Antibody Fv variants against bacterial acylphosphatase

An exposed phenylalanine on a β-strand of bacterial acylphosphatase marks the site for this antibody Fv. Two heavy-chain loops gather around its ring, while the third reaches across the neighboring strands and a short helix. The structures here are computed models, so every effect on binding is a prediction rather than a measurement.

Target sequence: MLKQVHLYIKGDVIGVGFRAWTKIQAKIIGVTGWVKNVHIHEDIYGTGGGVEAQIQGEEEKVKQIIELIKNGPPVSHVSGVQIFWQEPKEIFDEFKIVK

Starting Fv: VH: EVQLVESGGGLVQPGGSLRLSCAASGFTFYVFVMNWVRQAPGKGLEWVGEIDSQDNDYTTHYAESVKGRFTISRDDSKNSLYLQMNSLKTEDTAVYYCARAPPYWIGEKTGYGALDPWGQGTTVTVSS VL: DIVMTQTPLSLSVTPGQPASISCKSSQSLLLSDGINYLNWVLQKPGQSPQRLIYEASNRSSGVPDRFSGSGSGTDFTLKISRVEAEDVGVYYCMQSYSGYTFGQGTKLEIK

Structure prediction before any mutation:
Amino acid sequence: MLKQVHLYIKGDVIGVGFRAWTKIQAKIIGVTGWVKNVHIHEDIYGTGGGVEAQIQGEEEKVKQIIELIKNGPPVSHVSGVQIFWQEPKEIFDEFKIVK
Amino acid sequence: EVQLVESGGGLVQPGGSLRLSCAASGFTFYVFVMNWVRQAPGKGLEWVGEIDSQDNDYTTHYAESVKGRFTISRDDSKNSLYLQMNSLKTEDTAVYYCARAPPYWIGEKTGYGALDPWGQGTTVTVSS
Amino acid sequence: DIVMTQTPLSLSVTPGQPASISCKSSQSLLLSDGINYLNWVLQKPGQSPQRLIYEASNRSSGVPDRFSGSGSGTDFTLKISRVEAEDVGVYYCMQSYSGYTFGQGTKLEIK
């Protein structure tokens, strides 16, 4: 069954290869979606920004990449992740880095 | 434009029930902590309670004065916040506002977020 | 329970003159993150409340720079450098350190 999650990721996660690393993990695990840097969204991140992603796939695969994202790539520091399971409205056919 | 619009206020007898709604627009509702605050006629502001997001399992907290009588819920698919008020007392007579707070980040030691924006309010009158 | 005490409760000011409102909390609002969880809210006549100041000294978007917040720990002040007619209303301090608690409010009037 296709599942979708929306993630908001806070920490030292911009400029450390987070998006490229996430794309690699997504392809290995077999999920689709997108990831992007968010430089300004004070309502959610306060000052400083973070990373935002949407991920689609089988539930267990989506859970797997969420656990990887909580740790991030070695040079990053993830201080928090907000996780919002939601109904898929559109189908993602690949995993993209979004500008 | 971020907007919050309350509805459902009215006149009710003591011991009665009423359900308030708050419709949200202009922001990603499901990320935010939502609150109810009330103001009795000619009086100051009193916090009623909060409901967290799905990320924190919709955890709720209430002011002692309403605990056990009021229930906050939300429907993220409808961008809506609710306040179910039971066993109403004359002291519950007030204008009820919904207000938005920033999300809590699990594992961060922070205080509560500032309330911004506020809705326009809906009036509840509890009297015989 | 954190008690918030405002003084004065009523203030009548000639246009163009300064105004100052004091807010005291029953315990420190300074958390280990270095932030004072003290907010100022304005309710203009016939309107809903609106946030003016958060984290003791940060102005909300659209708030004129004649409004300033200061203080730390238990003692906080809101200052209006030059009161204008549009500033009338009730000013509340609000702690957000542990839950939310409001002061009694300070009614600002033009004389």
């Amino acid at each position: 069954m296709l599942k979708q999650v929306h993630l908001y990721i806070k920490g030292d996660v911009i400029g450390v290869g987070f998006r490229a690393w996430t794309k690699i993990q997504a392809k290995i695990i077999g999920v689709t979606g997108w990831v992007k840097n968010v430089h300004i969204h004070e309502d959610i991140y306060g000052t400083g920004g973070g990373v935002e992603a949407q991920i689609q796939g089988e539930e267990e695969k989506v859970k797997q990449i969420i656990e990887l994202i909580k740790n991030g790539p070695p040079v990053s520091h993830v201080s928090g992740v907000q996780i919002f399971w939601q109904e898929p409205k559109e189908i993602f056919d690949e995993f993209k880095i979004v500008k | 434009e971020v907007q919050l619009v309350e509805s459902g206020g009215g006149l009710v007898q003591p011991g009665g029930s009423l359900r308030l709604s708050c419709a949200a627009s202009g922001f990603t509702f499901y990320v935010f902590v939502m609150n109810w605050v009330r103001q009795a006629p000619g009086k100051g502001l009193e916090w009623v309670g909060e409901i967290d997001s799905q990320d924190n399992d919709y955890t709720t907290h209430y002011a002692e004065s309403v605990k056990g009588r009021f229930t906050i819920s939300r429907d993220d698919s409808k961008n809506s916040l609710y306040l179910q008020m039971n066993s109403l007392k004359t002291e519950d007579t007030a204008v009820y506002y919904c207000a938005r707070a920033p999300p809590y980040w699990i594992g961060e030691k922070t205080g509560y977020g500032a309330l911004d924006p506020w809705g326009q309010g809906t009036t509840v009158t509890v009297s015989s | 329970d954190i008690v918030m005490t405002q003084t004065p409760l009523s203030l009548s000011v000639t246009p163009g003159q300064p105004a100052s409102i004091s807010c005291k909390s029953s315990q420190s609002l300074l958390l280990s993150d270095g932030i004072n969880y003290l907010n100022w809210v304005l309710q203009k006549p016939g309107q809903s409340p609106q946030r003016l100041i958060y984290e003791a000294s940060n102005r909300s978007s659209g708030v004129p720079d004649r409004f300033s917040g200061s203080g730390s720990g238990t003692d906080f002040t809101l200052k209006i450098s030059r009161v204008e007619a549009e500033d009338v209303g009730v000013y509340y301090c609000m702690q957000s350190y542990s839950g939310y608690t409001f002061g009694q409010g300070t009614k600002l009037e033009i004389k």

Numbering runs sequentially along each chain, not by an antibody scheme. Binder residues are marked VH or VL, and the rest belong to the target. At the start, VH Y30 and VH V31 in CDR-H1 surround that phenylalanine, target F84, together with CDR-H2. VH F32 rests on the helix at target D43 and I44. In CDR-H3, VH W105 lies across the strands, while VH R100 and VH E108 form salt bridges with target D43 and K10, respectively. Each mutant is made from the best design so far, the incumbent, and compared with it.

VH D55L, in CDR-H2, is level with the starting design by the score. Aspartate lies against target Q82 and F84 and hydrogen-bonds to the I83 backbone, and leucine trades that bond for packing on I83. VH I106 gains a backbone hydrogen bond with target V81, but VH S53 and VH Q54 come away from F84. The gains and losses seem to cancel, and the mutation is not kept.

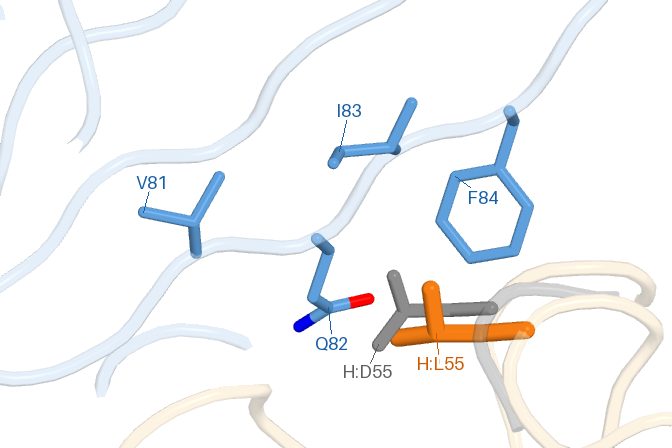
VH D55L beside target V81, Q82, I83 and F84, with the old side chain in gray, the new one in orange and target residues in blue. Here and below, any dashes link polar atoms that lie close in one sampled model; the text follows the consensus of the predictions, so the two can differ.

VH T28R, in CDR-H1, is expected to help. Threonine only grazes target Y8, whereas arginine hydrogen-bonds to it and forms a salt bridge with E52. Nearby, VH Y30 gives up hydrogen bonds to target H6 and Q86 and instead bonds to and packs against Y8. A long, positive side chain probably suits this spot because it reaches an acid that threonine cannot. This mutant becomes the incumbent.

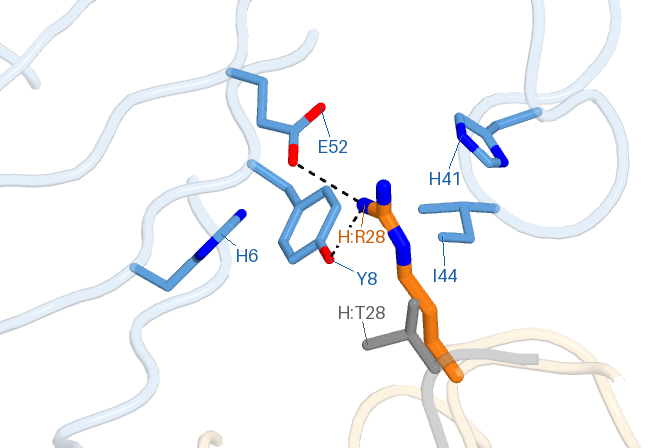
VH T28R with target H6, Y8, H41, I44 and E52.

The double mutant VH Y30V and VH Y112E is far inferior by the score. Beforehand, VH Y30 engages target Y8 and F84, while VH Y112 in CDR-H3 has no lasting target contact. The mutant cannot be placed reliably on the target, so its contacts are unknown. Losing the interface ring could be responsible, as could disturbing CDR-H3 with a new charge, and the two cannot be separated. Both tyrosines stay.

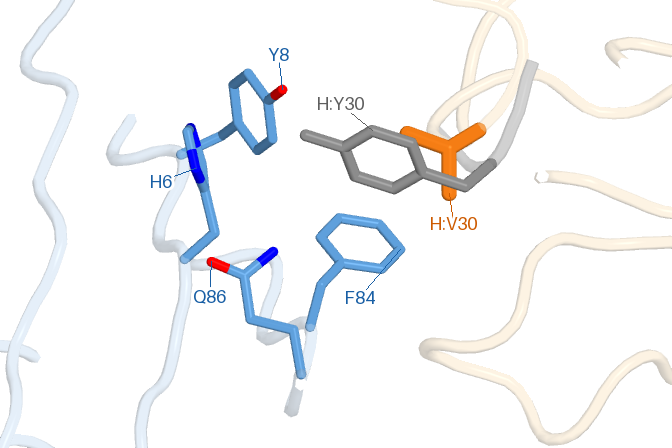
VH Y30V with target H6, Y8, F84 and Q86.

VH Y104R, in CDR-H3, is superior by the score and is carried forward. The tyrosine's backbone hydrogen-bonds to target Q82, whereas arginine only brushes that residue, and the adjacent VH W105 picks up packing against target I9. These small changes do not clearly explain the gain, though the added charge or a shift in the loop may contribute.

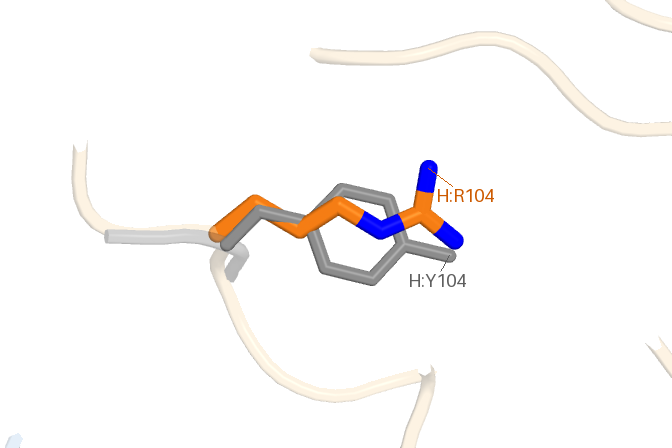
VH Y104R, with no target residue close enough to be drawn.

VH Y30W is expected to hurt badly. Tryptophan still lies against target F84 but loses both the hydrogen bond and the packing that tyrosine makes with Y8. Farther off, VH E108 loses contact with target S79. An aromatic ring alone is apparently not enough, and tyrosine's size and hydroxyl likely let it span Y8 and F84. The incumbent stands.

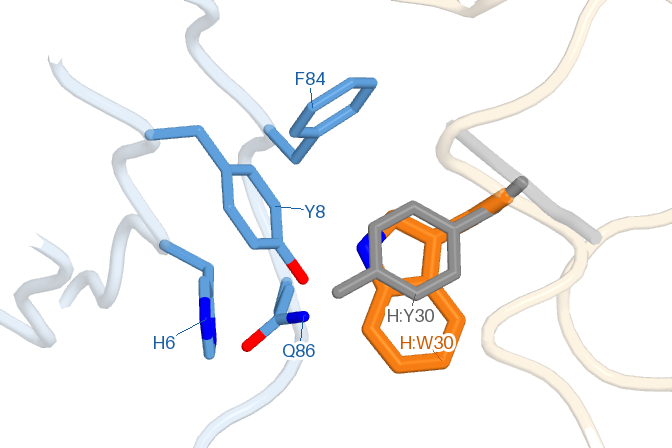
VH Y30W with target H6, Y8, F84 and Q86.

In CDR-L1, VL I35L is expected to make no real difference. Neither isoleucine nor leucine holds a steady contact with the target, which fits a neutral exchange between similar hydrophobic residues. It is not adopted.

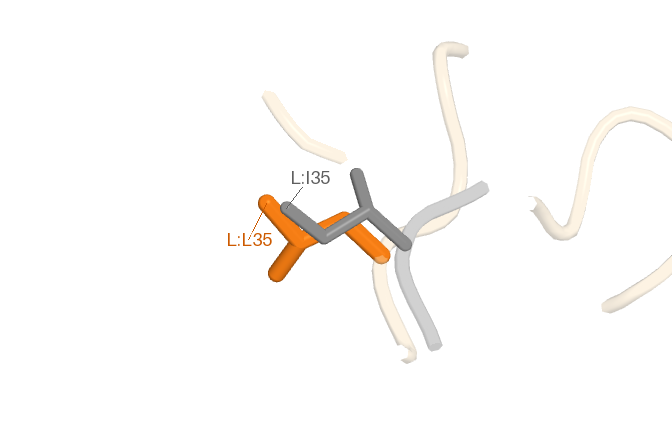
VL I35L, with no target residue near enough to show.

VH F32Y, in CDR-H1, is inferior by the score. Phenylalanine packs against target D43 and I44 on the helix, and tyrosine replaces that packing with a hydrogen bond to D43. New contacts elsewhere, including a hydrogen bond from VH W105 to the target I44 backbone, do not compensate. The hydroxyl may draw the ring out of a snug nonpolar fit, and phenylalanine is retained.

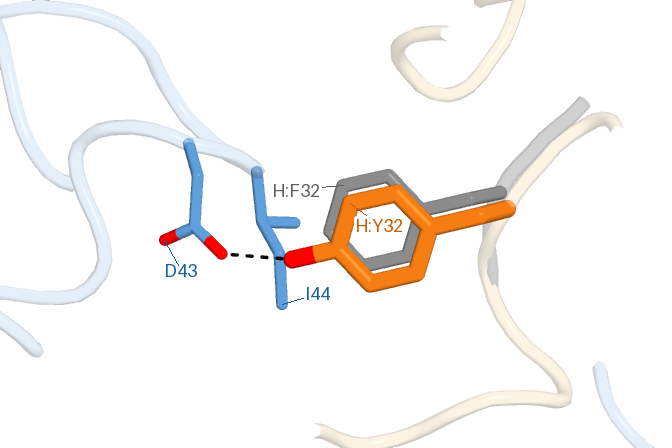
VH F32Y with target D43 and I44.

By the score, VH Q54Y in CDR-H2 is far inferior. Glutamine rests on target F84 and hydrogen-bonds to the W85 backbone. Tyrosine keeps the packing but loses the bond, and VH S53 also parts from F84. The flexible amide seems better suited to an exposed strand backbone than a bulky ring is. The mutation is dropped.

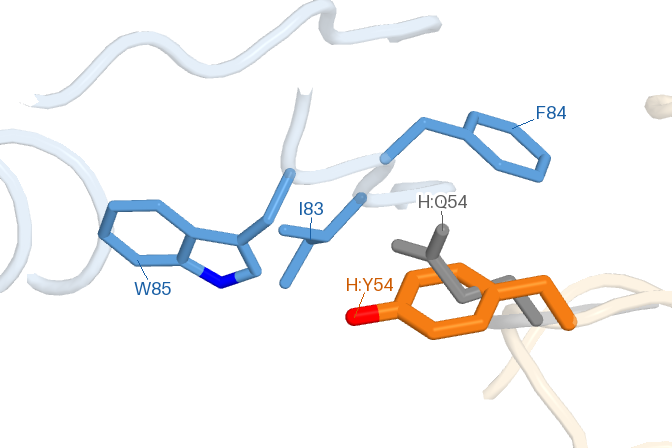
VH Q54Y with target I83, F84 and W85.

VH R28L is expected to hurt greatly. In the incumbent, arginine hydrogen-bonds to target Y8 and H41, lies against H41 and pairs with E52. Leucine makes only glancing contact with Y8 and I44. Like the original threonine, it lacks arginine's charge and reach, which supports the idea that this polar patch needs them. Arginine stays.

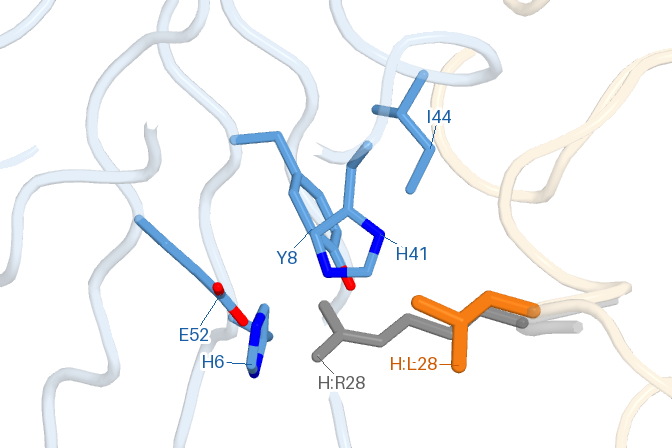
VH R28L with target H6, Y8, H41, I44 and E52.

VH R104N is inferior by the score and is set aside. Both side chains only skim target Q82, so direct contacts do not account for the difference. Arginine's advantage over both tyrosine and asparagine could reflect longer-range electrostatics or an influence on loop shape.

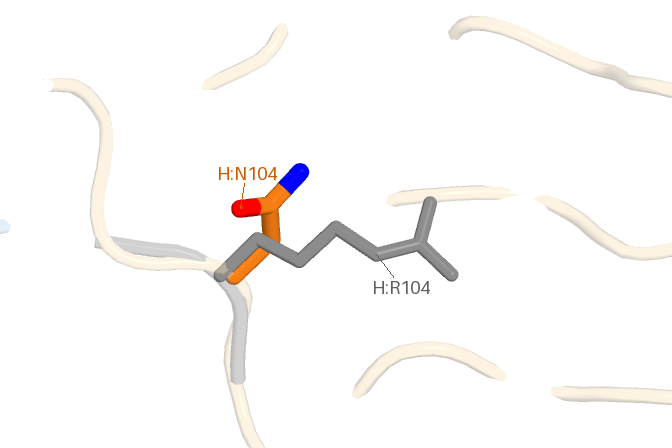
VH R104N, with no target residue within drawing range.

VH V31L, in CDR-H1, is expected to hurt severely. Leucine touches the same target residues as valine, namely Y8, I44 and F84. Around it, however, VH R28 loses its packing against target H41 and VH Q54 loses its bond to the target W85 backbone, although VH D55 gains contact with target I83. The larger side chain probably crowds a tight space and displaces its neighbors. Valine is kept.

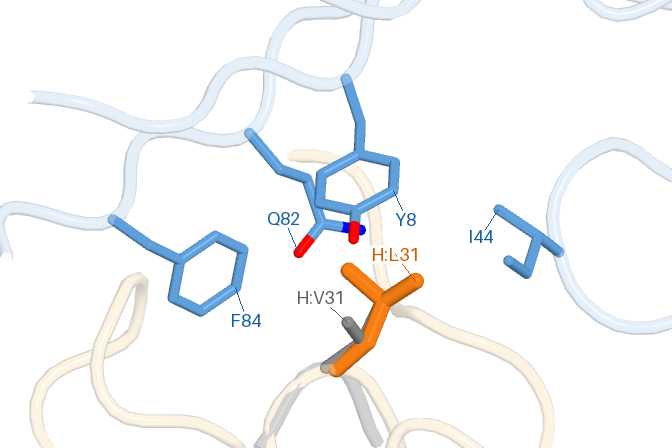
VH V31L with target Y8, I44, Q82 and F84.

The mutant VH F32V is far inferior by the score. Where phenylalanine covers target D43 and I44, valine hardly reaches D43. VH P103 gains contact with D43, but VH R100 loses its salt bridge there, VH V31 leaves I44, and VH R28 no longer packs against H41. Taken with the tyrosine result, this suggests that a plain aromatic ring both covers the helix and supports the surrounding contacts. The incumbent is unchanged.

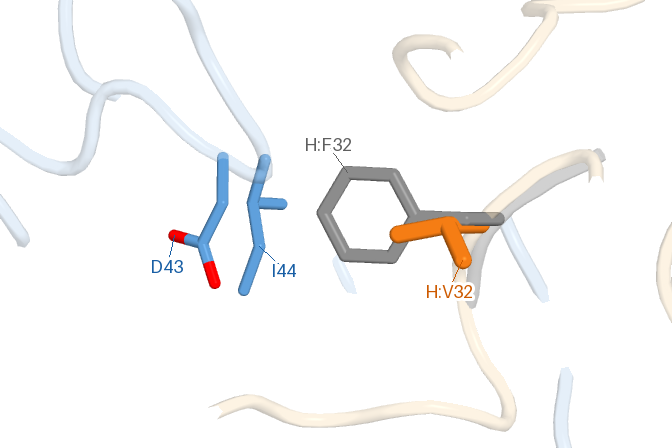
VH F32V with target D43 and I44.

VH I106V, in CDR-H3, is expected neither to help nor to hurt. Isoleucine makes only faint contact with target S79, G80 and V81, and valine does the same with S79 and G80. There seems to be little packing to lose by removing a methyl group. Isoleucine remains.

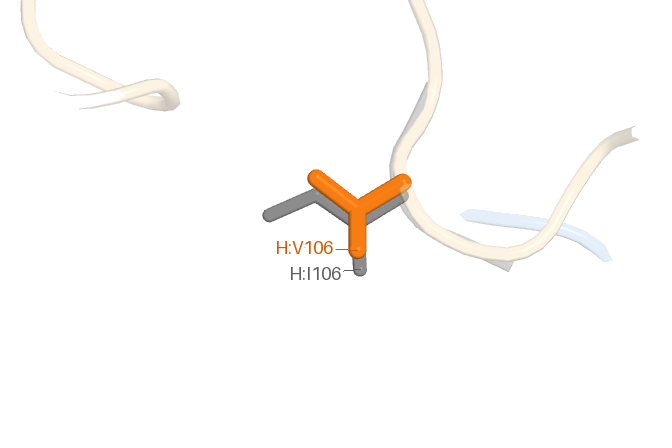
VH I106V, with no target residue close enough to appear.

Together, VH D55S and VL L31F are expected to help, and this mutant becomes the incumbent. Serine keeps aspartate's hydrogen bond to the target I83 backbone and its contacts with Q82 and F84, and adds packing on I83. VH I106 gains a backbone-to-backbone hydrogen bond with target V81 and contact with I83, while VH E108 lets go of target S79.

VH D55L brings the same gains at VH I106 but sacrifices the I83 bond and some packing on F84, so serine may offer the benefit without that cost. VL position 31, in CDR-L1, has no steady target contact with either side chain. The contacts point toward serine, but neither mutation is tested alone, so the credit belongs to the pair.

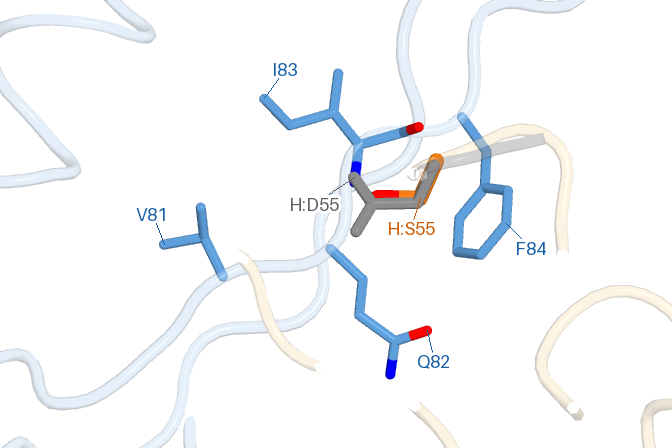
VH D55S with target V81, Q82, I83 and F84.

Combining VH Q54E with VH P103D gives a mutant that is far inferior by the score. Glutamate stays against target F84 but loses the bond to the W85 backbone, perhaps because it lacks glutamine's hydrogen-bond donor. In CDR-H3, proline's packing on target I44 gives way to a hydrogen bond from the aspartate's backbone to Q82. Either loss, a looser loop or the added negative charge could be at fault. Neither mutation is kept.

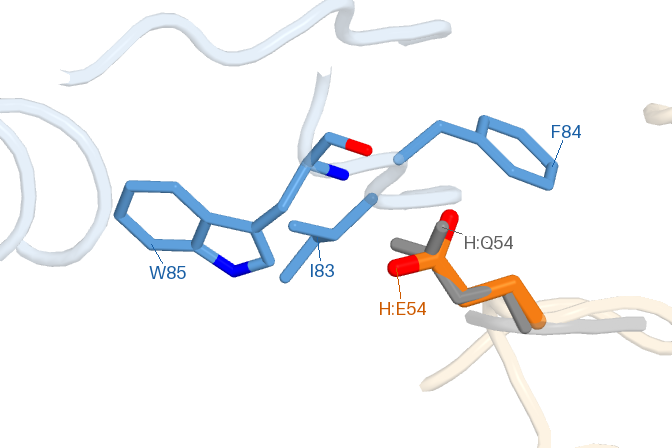
VH Q54E with target I83, F84 and W85.

The best design overall carries VH T28R, VH D55S, VH Y104R and VL L31F. It is far superior to the start by the score, and its interface is modeled with confidence.

Final Fv: VH: EVQLVESGGGLVQPGGSLRLSCAASGFRFYVFVMNWVRQAPGKGLEWVGEIDSQSNDYTTHYAESVKGRFTISRDDSKNSLYLQMNSLKTEDTAVYYCARAPPRWIGEKTGYGALDPWGQGTTVTVSS VL: DIVMTQTPLSLSVTPGQPASISCKSSQSLLFSDGINYLNWVLQKPGQSPQRLIYEASNRSSGVPDRFSGSGSGTDFTLKISRVEAEDVGVYYCMQSYSGYTFGQGTKLEIK

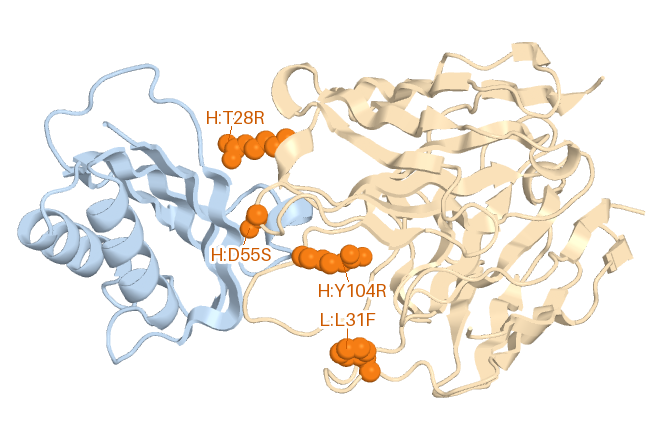
The final complex, with the target in pale blue, the binder in pale orange and the side chains that differ from the start as orange spheres.

Against this target, the predictions favor an interface carried by VH, with a closely fitted CDR-H1. That means arginine at VH 28 to reach target E52, Y8 and H41, tyrosine at VH 30 to span Y8 and F84, a compact valine at VH 31, and phenylalanine at VH 32 against the helix. In CDR-H2 they favor neutral polar side chains that bond to the target's strand backbone: glutamine at VH 54 and serine at VH 55, the latter assessed only alongside VL F31.

In CDR-H3, arginine is preferred at VH 104 despite little direct contact. The broad packing of VH W105 and the salt bridges of VH R100 and VH E108 are present in both the starting and final models, though no mutant tests them. The predictions argue against extra bulk at VH 31, a smaller or hydroxylated side chain at VH 32, and replacements that give up the hydrogen bonds at VH 28, 30 or 54. Conservative swaps at VL 35 and VH 106 are expected to change little.